Side-chain replacements in a minibinder against a thermonuclease family protein

The target is a thermonuclease family protein from Metamycoplasmataceae, or possibly one domain of it.

Target sequence: MSFSFFSISFTNSCNLVSHYSSEIFIENVIDGDTFLSNDSKYRILGIDTPETYDSSSNFKPTSGPQYFYGTLAKEKARELLGQTKVDIEALKKDKYDRWISKVTMKNGLDFSSYMIKNGYAIVRYISPIKSSYFYYYDSDYIDHLYDLQNYAKINKMGFWSESNAVLKKIYPK

Starting binder sequence: MDAFLDAFDDVIKNAKSKDEIYSEMAALVEEYGDDEFADYADQFLDDLEYAEEEEAMELLKKYFSLIKKILERNQ

Structure prediction before any mutation:
């Protein structure tokens, strides 16, 4: 490995290993779990926000509560991350050329944790199983995300205030 | 949930391919989709997309063990 571990400068060799970068400026928030910085696309580790576009319907916007809560998640992500500098632990690229990343906000808080606890996202795409494509080494962090999701469910935070029938429309799959 | 775990174990014993594992587990998740453990099984389905044919059953067994452990911990 021939790069500074805490640098955002990527070469072909840097793309083969996880790395930590400080003070990364967020240029554009695409949706609640996806953002752009310096021509790179990032996908937030361990969460899935409701979809605002349906690729199966020729990229039409989603509708109803799915679109509503997807838009709320996007607006919250824009409020928290947009035009700010964050710290990023980039783990690997996914099949869509996005850096799967754990993001620490300017205030020192974990972005994934915030979104889960407040009912903007569900826990998804993270696994303590070493052979998993979604493997993340810190199983205590994963347990924490699920604890926060349970907190959000119990306290009816965000979309958890909705009935089960509505929740199924928000996450139909 | 004894019924969920029994059905899950039946997939382990009977499925013969990655495609069959996927279809059987997707049906199971749909049937039990309101339960907490369905989130973990749904995570398996996402993960299975990236597994090779020969790795699929071992991955399923690892998720079964994980889900059992989580359900026992929450009792």
């Amino acid at each position: 490995m021939s790069f500074s571990f805490f640098s955002i400068s990527f070469t072909n060799s840097c793309n083969l290993v996880s790395h930590y970068s400080s003070e990364i400026f967020i240029e554009n928030v695409i949706d609640g779990d996806t953002f752009l910085s310096n021509d790179s696309k990032y996908r937030i580790l361990g969460i899935d926000t409701p979809e605002t576009y349906d690729s199966s319907s020729n990229f039409k916007p989603t509708s109803g509560p799915q679109y509503f809560y997807g838009t709320l998640a996007k607006e919250k992500a824009r409020e928290l991350l947009g035009q700010t500098k964050v710290d990023i632990e980039a783990l690997k690229k996914d099949k869509y050329d996005r850096w799967i990343s754990k993001v620490t906000m300017k205030n020192g808080l974990d972005f994934s944790s915030y979104m889960i606890k407040n009912g903007y996202a569900i826990v998804r795409y993270i696994s303590p199983i070493k052979s998993s494509y979604f493997y993340y080494y810190d199983s205590d962090y994963i347990d924490h995300l699920y604890d926060l999701q349970n907190y959000a469910k119990i306290n009816k935070m965000g979309f958890w205030s909705e009935s089960n029938a509505v929740l199924k429309k928000i996450y139909p799959k | 949930m004894d019924a969920f775990l029994d059905a899950f174990d039946d997939v382990i014993k009977n499925a013969k391919s990655k495609d069959e594992i996927y279809s059987e587990m997707a049906a199971l998740v749909e049937e039990y989709g309101d339960d907490e453990f369905a989130d973990y099984a749904d995570q398996f389905l996402d993960d299975l997309e990236y597994a090779e044919e020969e790795e699929a059953m071992e991955l399923l067994k690892k998720y079964f063990s994980l889900i059992k452990k989580i359900l026992e911990r929450n009792q």

All structures and changes in binding described here are computed predictions, and none has been confirmed by measurement.

The first variant changes the binder's lysine 62 to glutamine, in helix 4, and is expected to be a stronger binder. Both side chains lie against the target's Ile129 and hydrogen-bond to its Ser131, so the contacts do not explain the difference. Possibly a neutral amide is easier to shield from water than a charged amine. This variant becomes the working design, the baseline for comparison and further replacements.

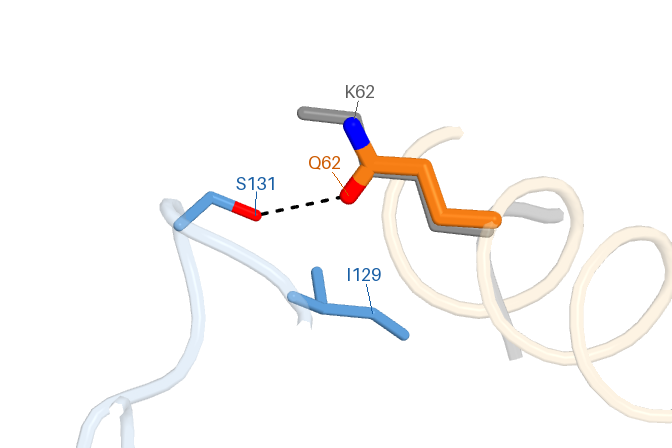
Lysine 62 to glutamine beside the target's Ile129 and Ser131, with the old side chain gray, the new one orange and target residues blue. Dashes in these pictures mark polar contacts in a single prediction; the text follows the consensus of the predictions, so the two can differ.

At the same position, glutamine 62 to tryptophan is predicted to weaken binding. The ring touches the target's Ser127, Pro128 and Ile129, but the hydrogen bond to Ser131 disappears and the binder shifts. Binder residues 55, 58 and 66 find new packing, while Glu30, Asp39 and Gln43 lose polar links to the target's Lys168, Gln149 and Tyr125 backbone, respectively. A bulky group seems to disturb more than it adds here, and Gln62 stays.

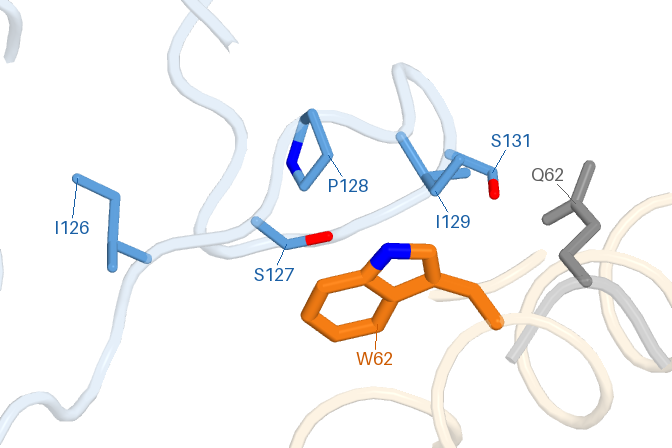
Glutamine 62 to tryptophan, with the target's Ile126, Ser127, Pro128, Ile129 and Ser131.

In helix 3, tyrosine 50 to asparagine gives a large predicted loss. The tyrosine rests against the target's Tyr133 and Phe134, whereas asparagine reaches only Tyr133. A small polar group probably cannot cover this aromatic surface as a ring does.

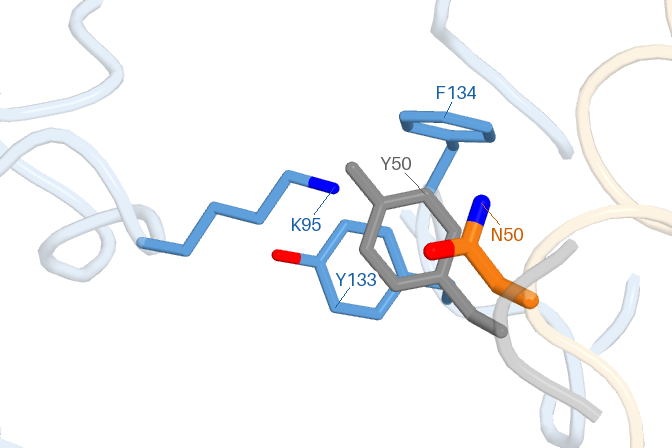
Tyrosine 50 to asparagine near the target's Lys95, Tyr133 and Phe134.

Changing aspartate 47 to glutamine, also in helix 3, is expected to hurt badly. The aspartate hydrogen-bonds to the target's Ser132 and the backbone of Tyr133, and fits against Ser132 and Phe134. With glutamine the binder cannot be placed reliably, so its contacts are unknown. The site may need both the short reach and the charge of aspartate.

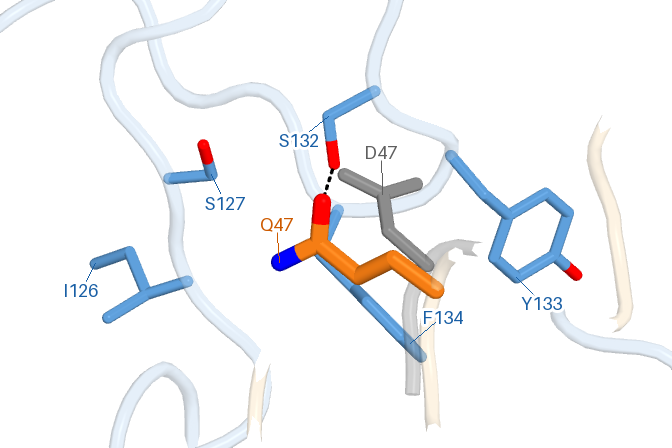
Aspartate 47 to glutamine, with the target's Ile126, Ser127, Ser132, Tyr133 and Phe134.

The next variant combines aspartate 34 to phenylalanine, tyrosine 50 to serine and leucine 59 to aspartate. It is a much poorer predicted binder, with no trustworthy model of the complex. In the working design, Asp34 sits in a loop and grazes the target's Asn164, while Leu59 in helix 4 only brushes Ile129 and Ser131. Removing the ring at 50 is a plausible cause, given the asparagine result, but the effects cannot be separated.

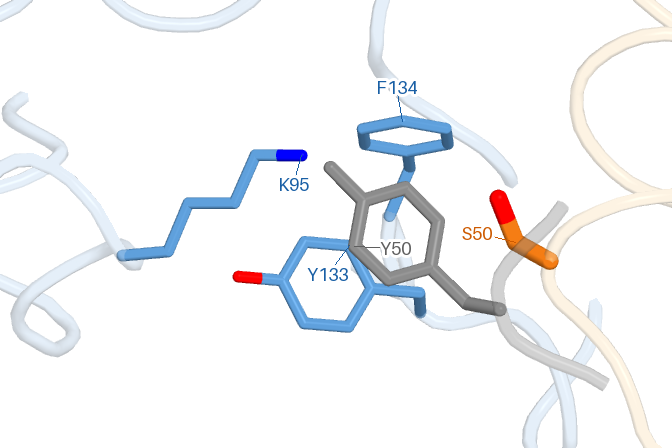
Tyrosine 50 to serine beside the target's Lys95, Tyr133 and Phe134.

Together, glutamate 36 to aspartate, glutamate 49 to leucine and arginine 73 to tyrosine give a predicted loss. In helix 3, position 36 goes from no lasting contact to a salt bridge with the target's Lys153, and position 49 holds no firm contact before or after. In helix 4, Arg73 gives up its salt bridge to the target's Asp143, and tyrosine offers nothing in return. That may outweigh the new bridge, although no replacement is isolated.

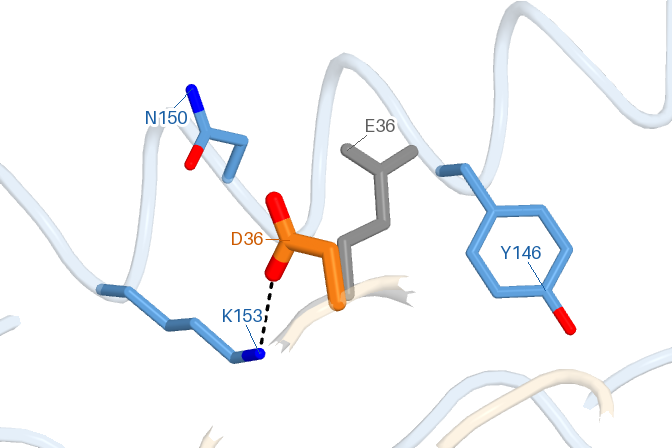
Glutamate 36 to aspartate, with the target's Tyr146, Asn150 and Lys153.

Changing leucine 66 to tyrosine, in helix 4, is predicted to strengthen binding. Both residues sit against the target's Pro128 and Ile129. With the partners unchanged, the reason is uncertain, but flat aromatic rings often stack well on proline and may cover this nonpolar patch more fully. Tyr66 joins the working design.

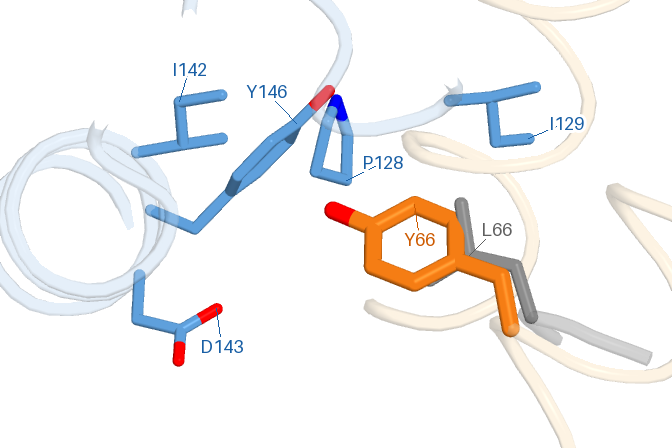
Leucine 66 to tyrosine near the target's Pro128, Ile129, Ile142, Asp143 and Tyr146.

Back in helix 3, aspartate 46 to alanine is expected to help. The aspartate forms a salt bridge with the target's Arg124 and leans on Tyr125. Alanine keeps the Tyr125 contact, and the binder's Asp42, a helical turn away, takes over the bridge. Position 46 can apparently shed its charge because a neighbour fills in, and alanine also suits a helix. Ala46 is carried forward.

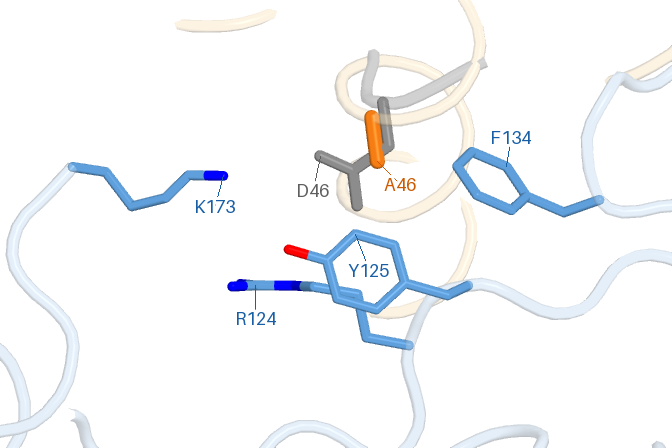
Aspartate 46 to alanine, with the target's Arg124, Tyr125, Phe134 and Lys173.

A variant with glutamate 36 to aspartate, phenylalanine 37 to leucine and glutamate 55 to aspartate brings a predicted gain. In the current working design, Glu36 touches and hydrogen-bonds to the target's Asn150; aspartate instead pairs with Lys153. Positions 37, in helix 3, and 55, in helix 4, have no persistent target contact either way, and the binder's Asp39 stops packing against the target's Tyr146. The salt bridge may contribute, but it also appeared in an earlier, less favorable combination, and the credit cannot be assigned. All three replacements enter the working design.

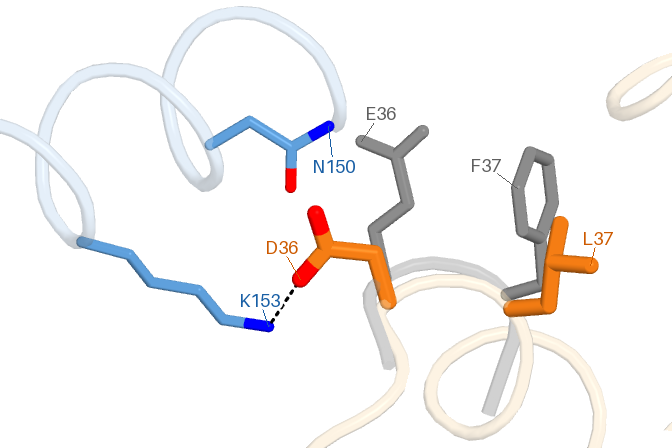
Glutamate 36 to aspartate and phenylalanine 37 to leucine, with the target's Asn150 and Lys153.

With glutamine 43 to methionine, in helix 3, the design is expected to be a weaker binder. Glutamine lies against the target's Tyr125 and hydrogen-bonds to its backbone. Methionine spreads over Arg124, Tyr125 and Phe134 but loses that bond. Wider packing seems not to compensate for leaving a backbone group without its partner.

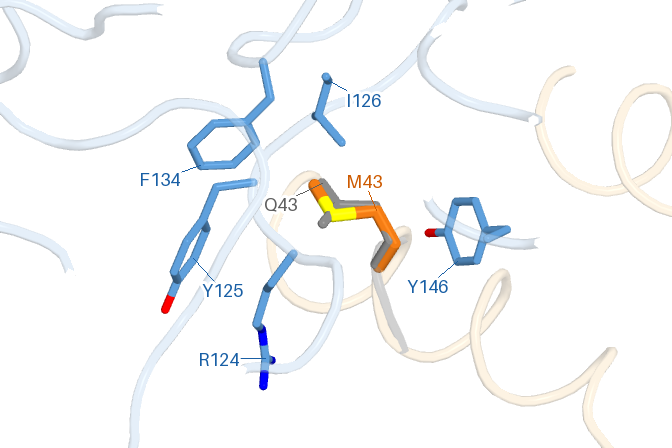
Glutamine 43 to methionine among the target's Arg124, Tyr125, Ile126, Phe134 and Tyr146.

Changing tyrosine 66 to arginine is predicted to weaken binding greatly. Arginine still touches the target's Pro128 and adds a salt bridge to Asp143, but it loses Ile129. Leucine and tyrosine both reach that isoleucine, suggesting that nonpolar coverage matters more here than another charge pair.

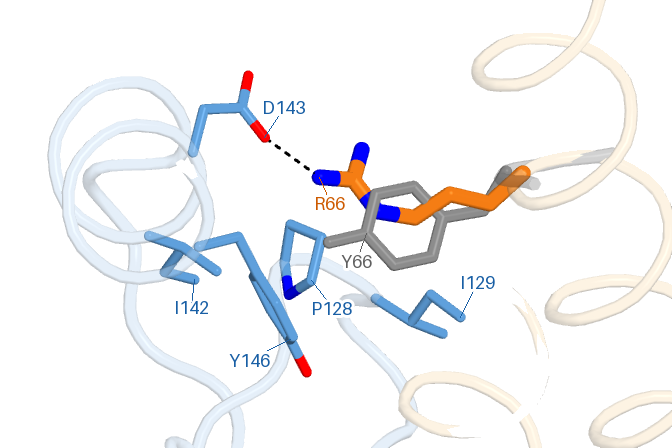
Tyrosine 66 to arginine near the target's Pro128, Ile129, Ile142, Asp143 and Tyr146.

Lengthening aspartate 39 to glutamate, in helix 3, is expected to hurt. Glutamate keeps the hydrogen bond to the target's Gln149 and the salt bridge to Lys153, and adds packing against Tyr146. These contacts offer no explanation, though a longer, more flexible chain may cost more to hold in place.

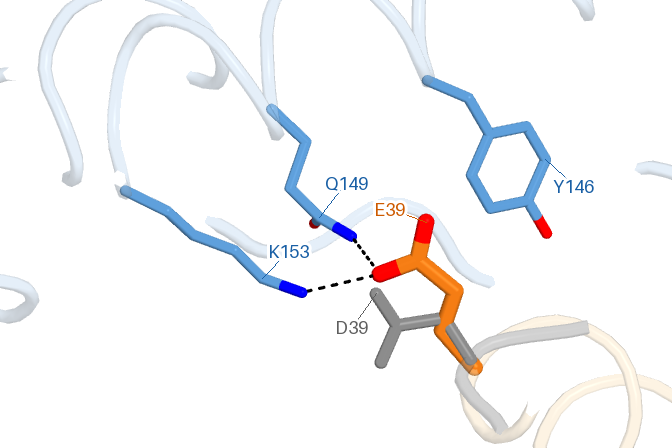
Aspartate 39 to glutamate beside the target's Tyr146, Gln149 and Lys153.

Changing phenylalanine 64 to tyrosine, in helix 4, leaves predicted binding essentially unchanged. Neither ring engages the target steadily, and a new contact between the binder's Gln43 and the target's Ile126 brings no evident benefit. The working design keeps Phe64.

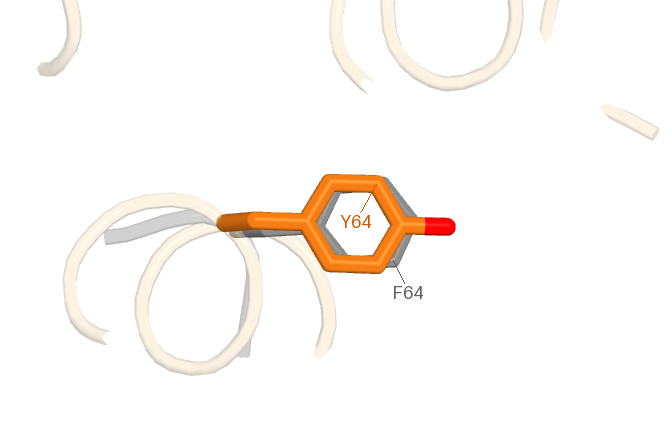
Phenylalanine 64 to tyrosine, with no target residue near enough to be drawn.

Next door, tyrosine 63 to phenylalanine makes a far poorer predicted binder. The ring stays against the target's Ile129, but without the hydroxyl it cannot hydrogen-bond to Ser127. The binder's Asp47 bonds to Ser127 instead and loses the target's Tyr133 backbone and Phe134, while the binder's Asp34 loses a hydrogen bond to the target's Asn164. Binder residues Gln43 and Leu59 gain some packing, evidently too little. The hydroxyl appears to organize a wider polar network.

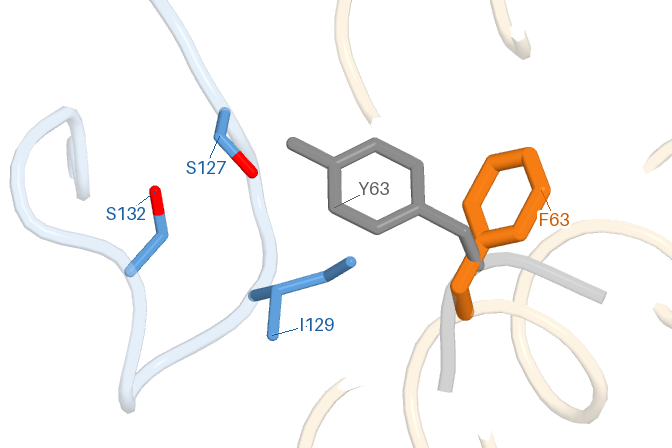
Tyrosine 63 to phenylalanine, with the target's Ser127, Ile129 and Ser132.

In helix 1, phenylalanine 4 to leucine is expected to make no real difference. Neither residue has a lasting contact with the target, which fits that result, and Phe4 is retained.

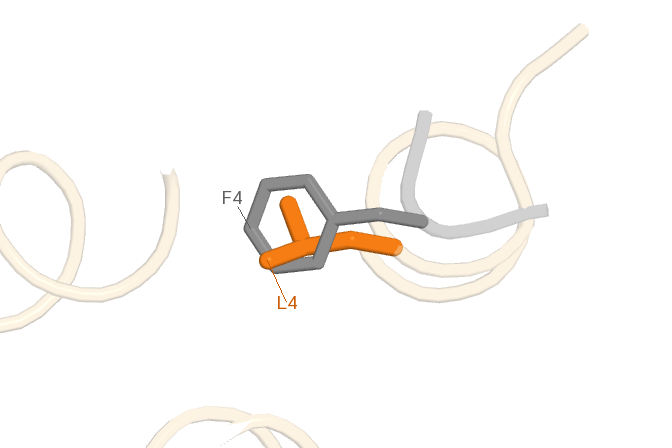
Phenylalanine 4 to leucine, with no target residue within drawing range.

The best design overall carries Asp36, Leu37, Ala46, Asp55, Gln62 and Tyr66. It is expected to be a much stronger binder than the starting design, and its interface is modelled with confidence.

Final binder sequence: MDAFLDAFDDVIKNAKSKDEIYSEMAALVEEYGDDDLADYADQFLADLEYAEEEDAMELLKQYFSYIKKILERNQ

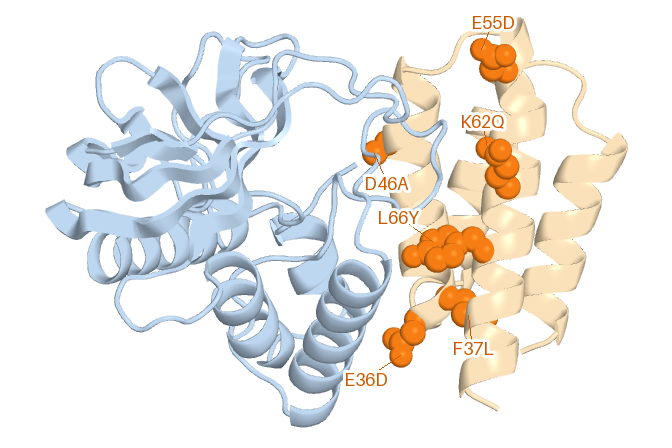
The whole final complex, with the target pale blue, the binder pale orange and side chains that differ from the start as orange spheres.

The predictions favor a binder whose helices 3 and 4 grip the target's loop from Arg124 to Phe134. Its nonpolar surfaces suit aromatic rings: binder Tyr50 against Tyr133 and Phe134, and binder Tyr66 against Pro128 and Ile129. Its polar groups want well-matched partners: binder Gln43 for the Tyr125 backbone, Asp47 for Ser132 and the Tyr133 backbone, Gln62 for Ser131, and the Tyr63 hydroxyl for Ser127. Alanine is favored at binder position 46, with Asp42 available to meet the target's Arg124.

Around this core, the favored model pairs binder Asp36 and Asp39 with the target's Lys153, binder Glu30 with Lys168 and binder Arg73 with Asp143, and sets binder Tyr40 against Tyr146, though most of these are not tested individually. The predictions disfavor small polar residues at binder position 50, longer side chains at 39 and 47, tryptophan at 62, arginine at 66, and removal of the hydrogen-bonding groups at 43 and 63.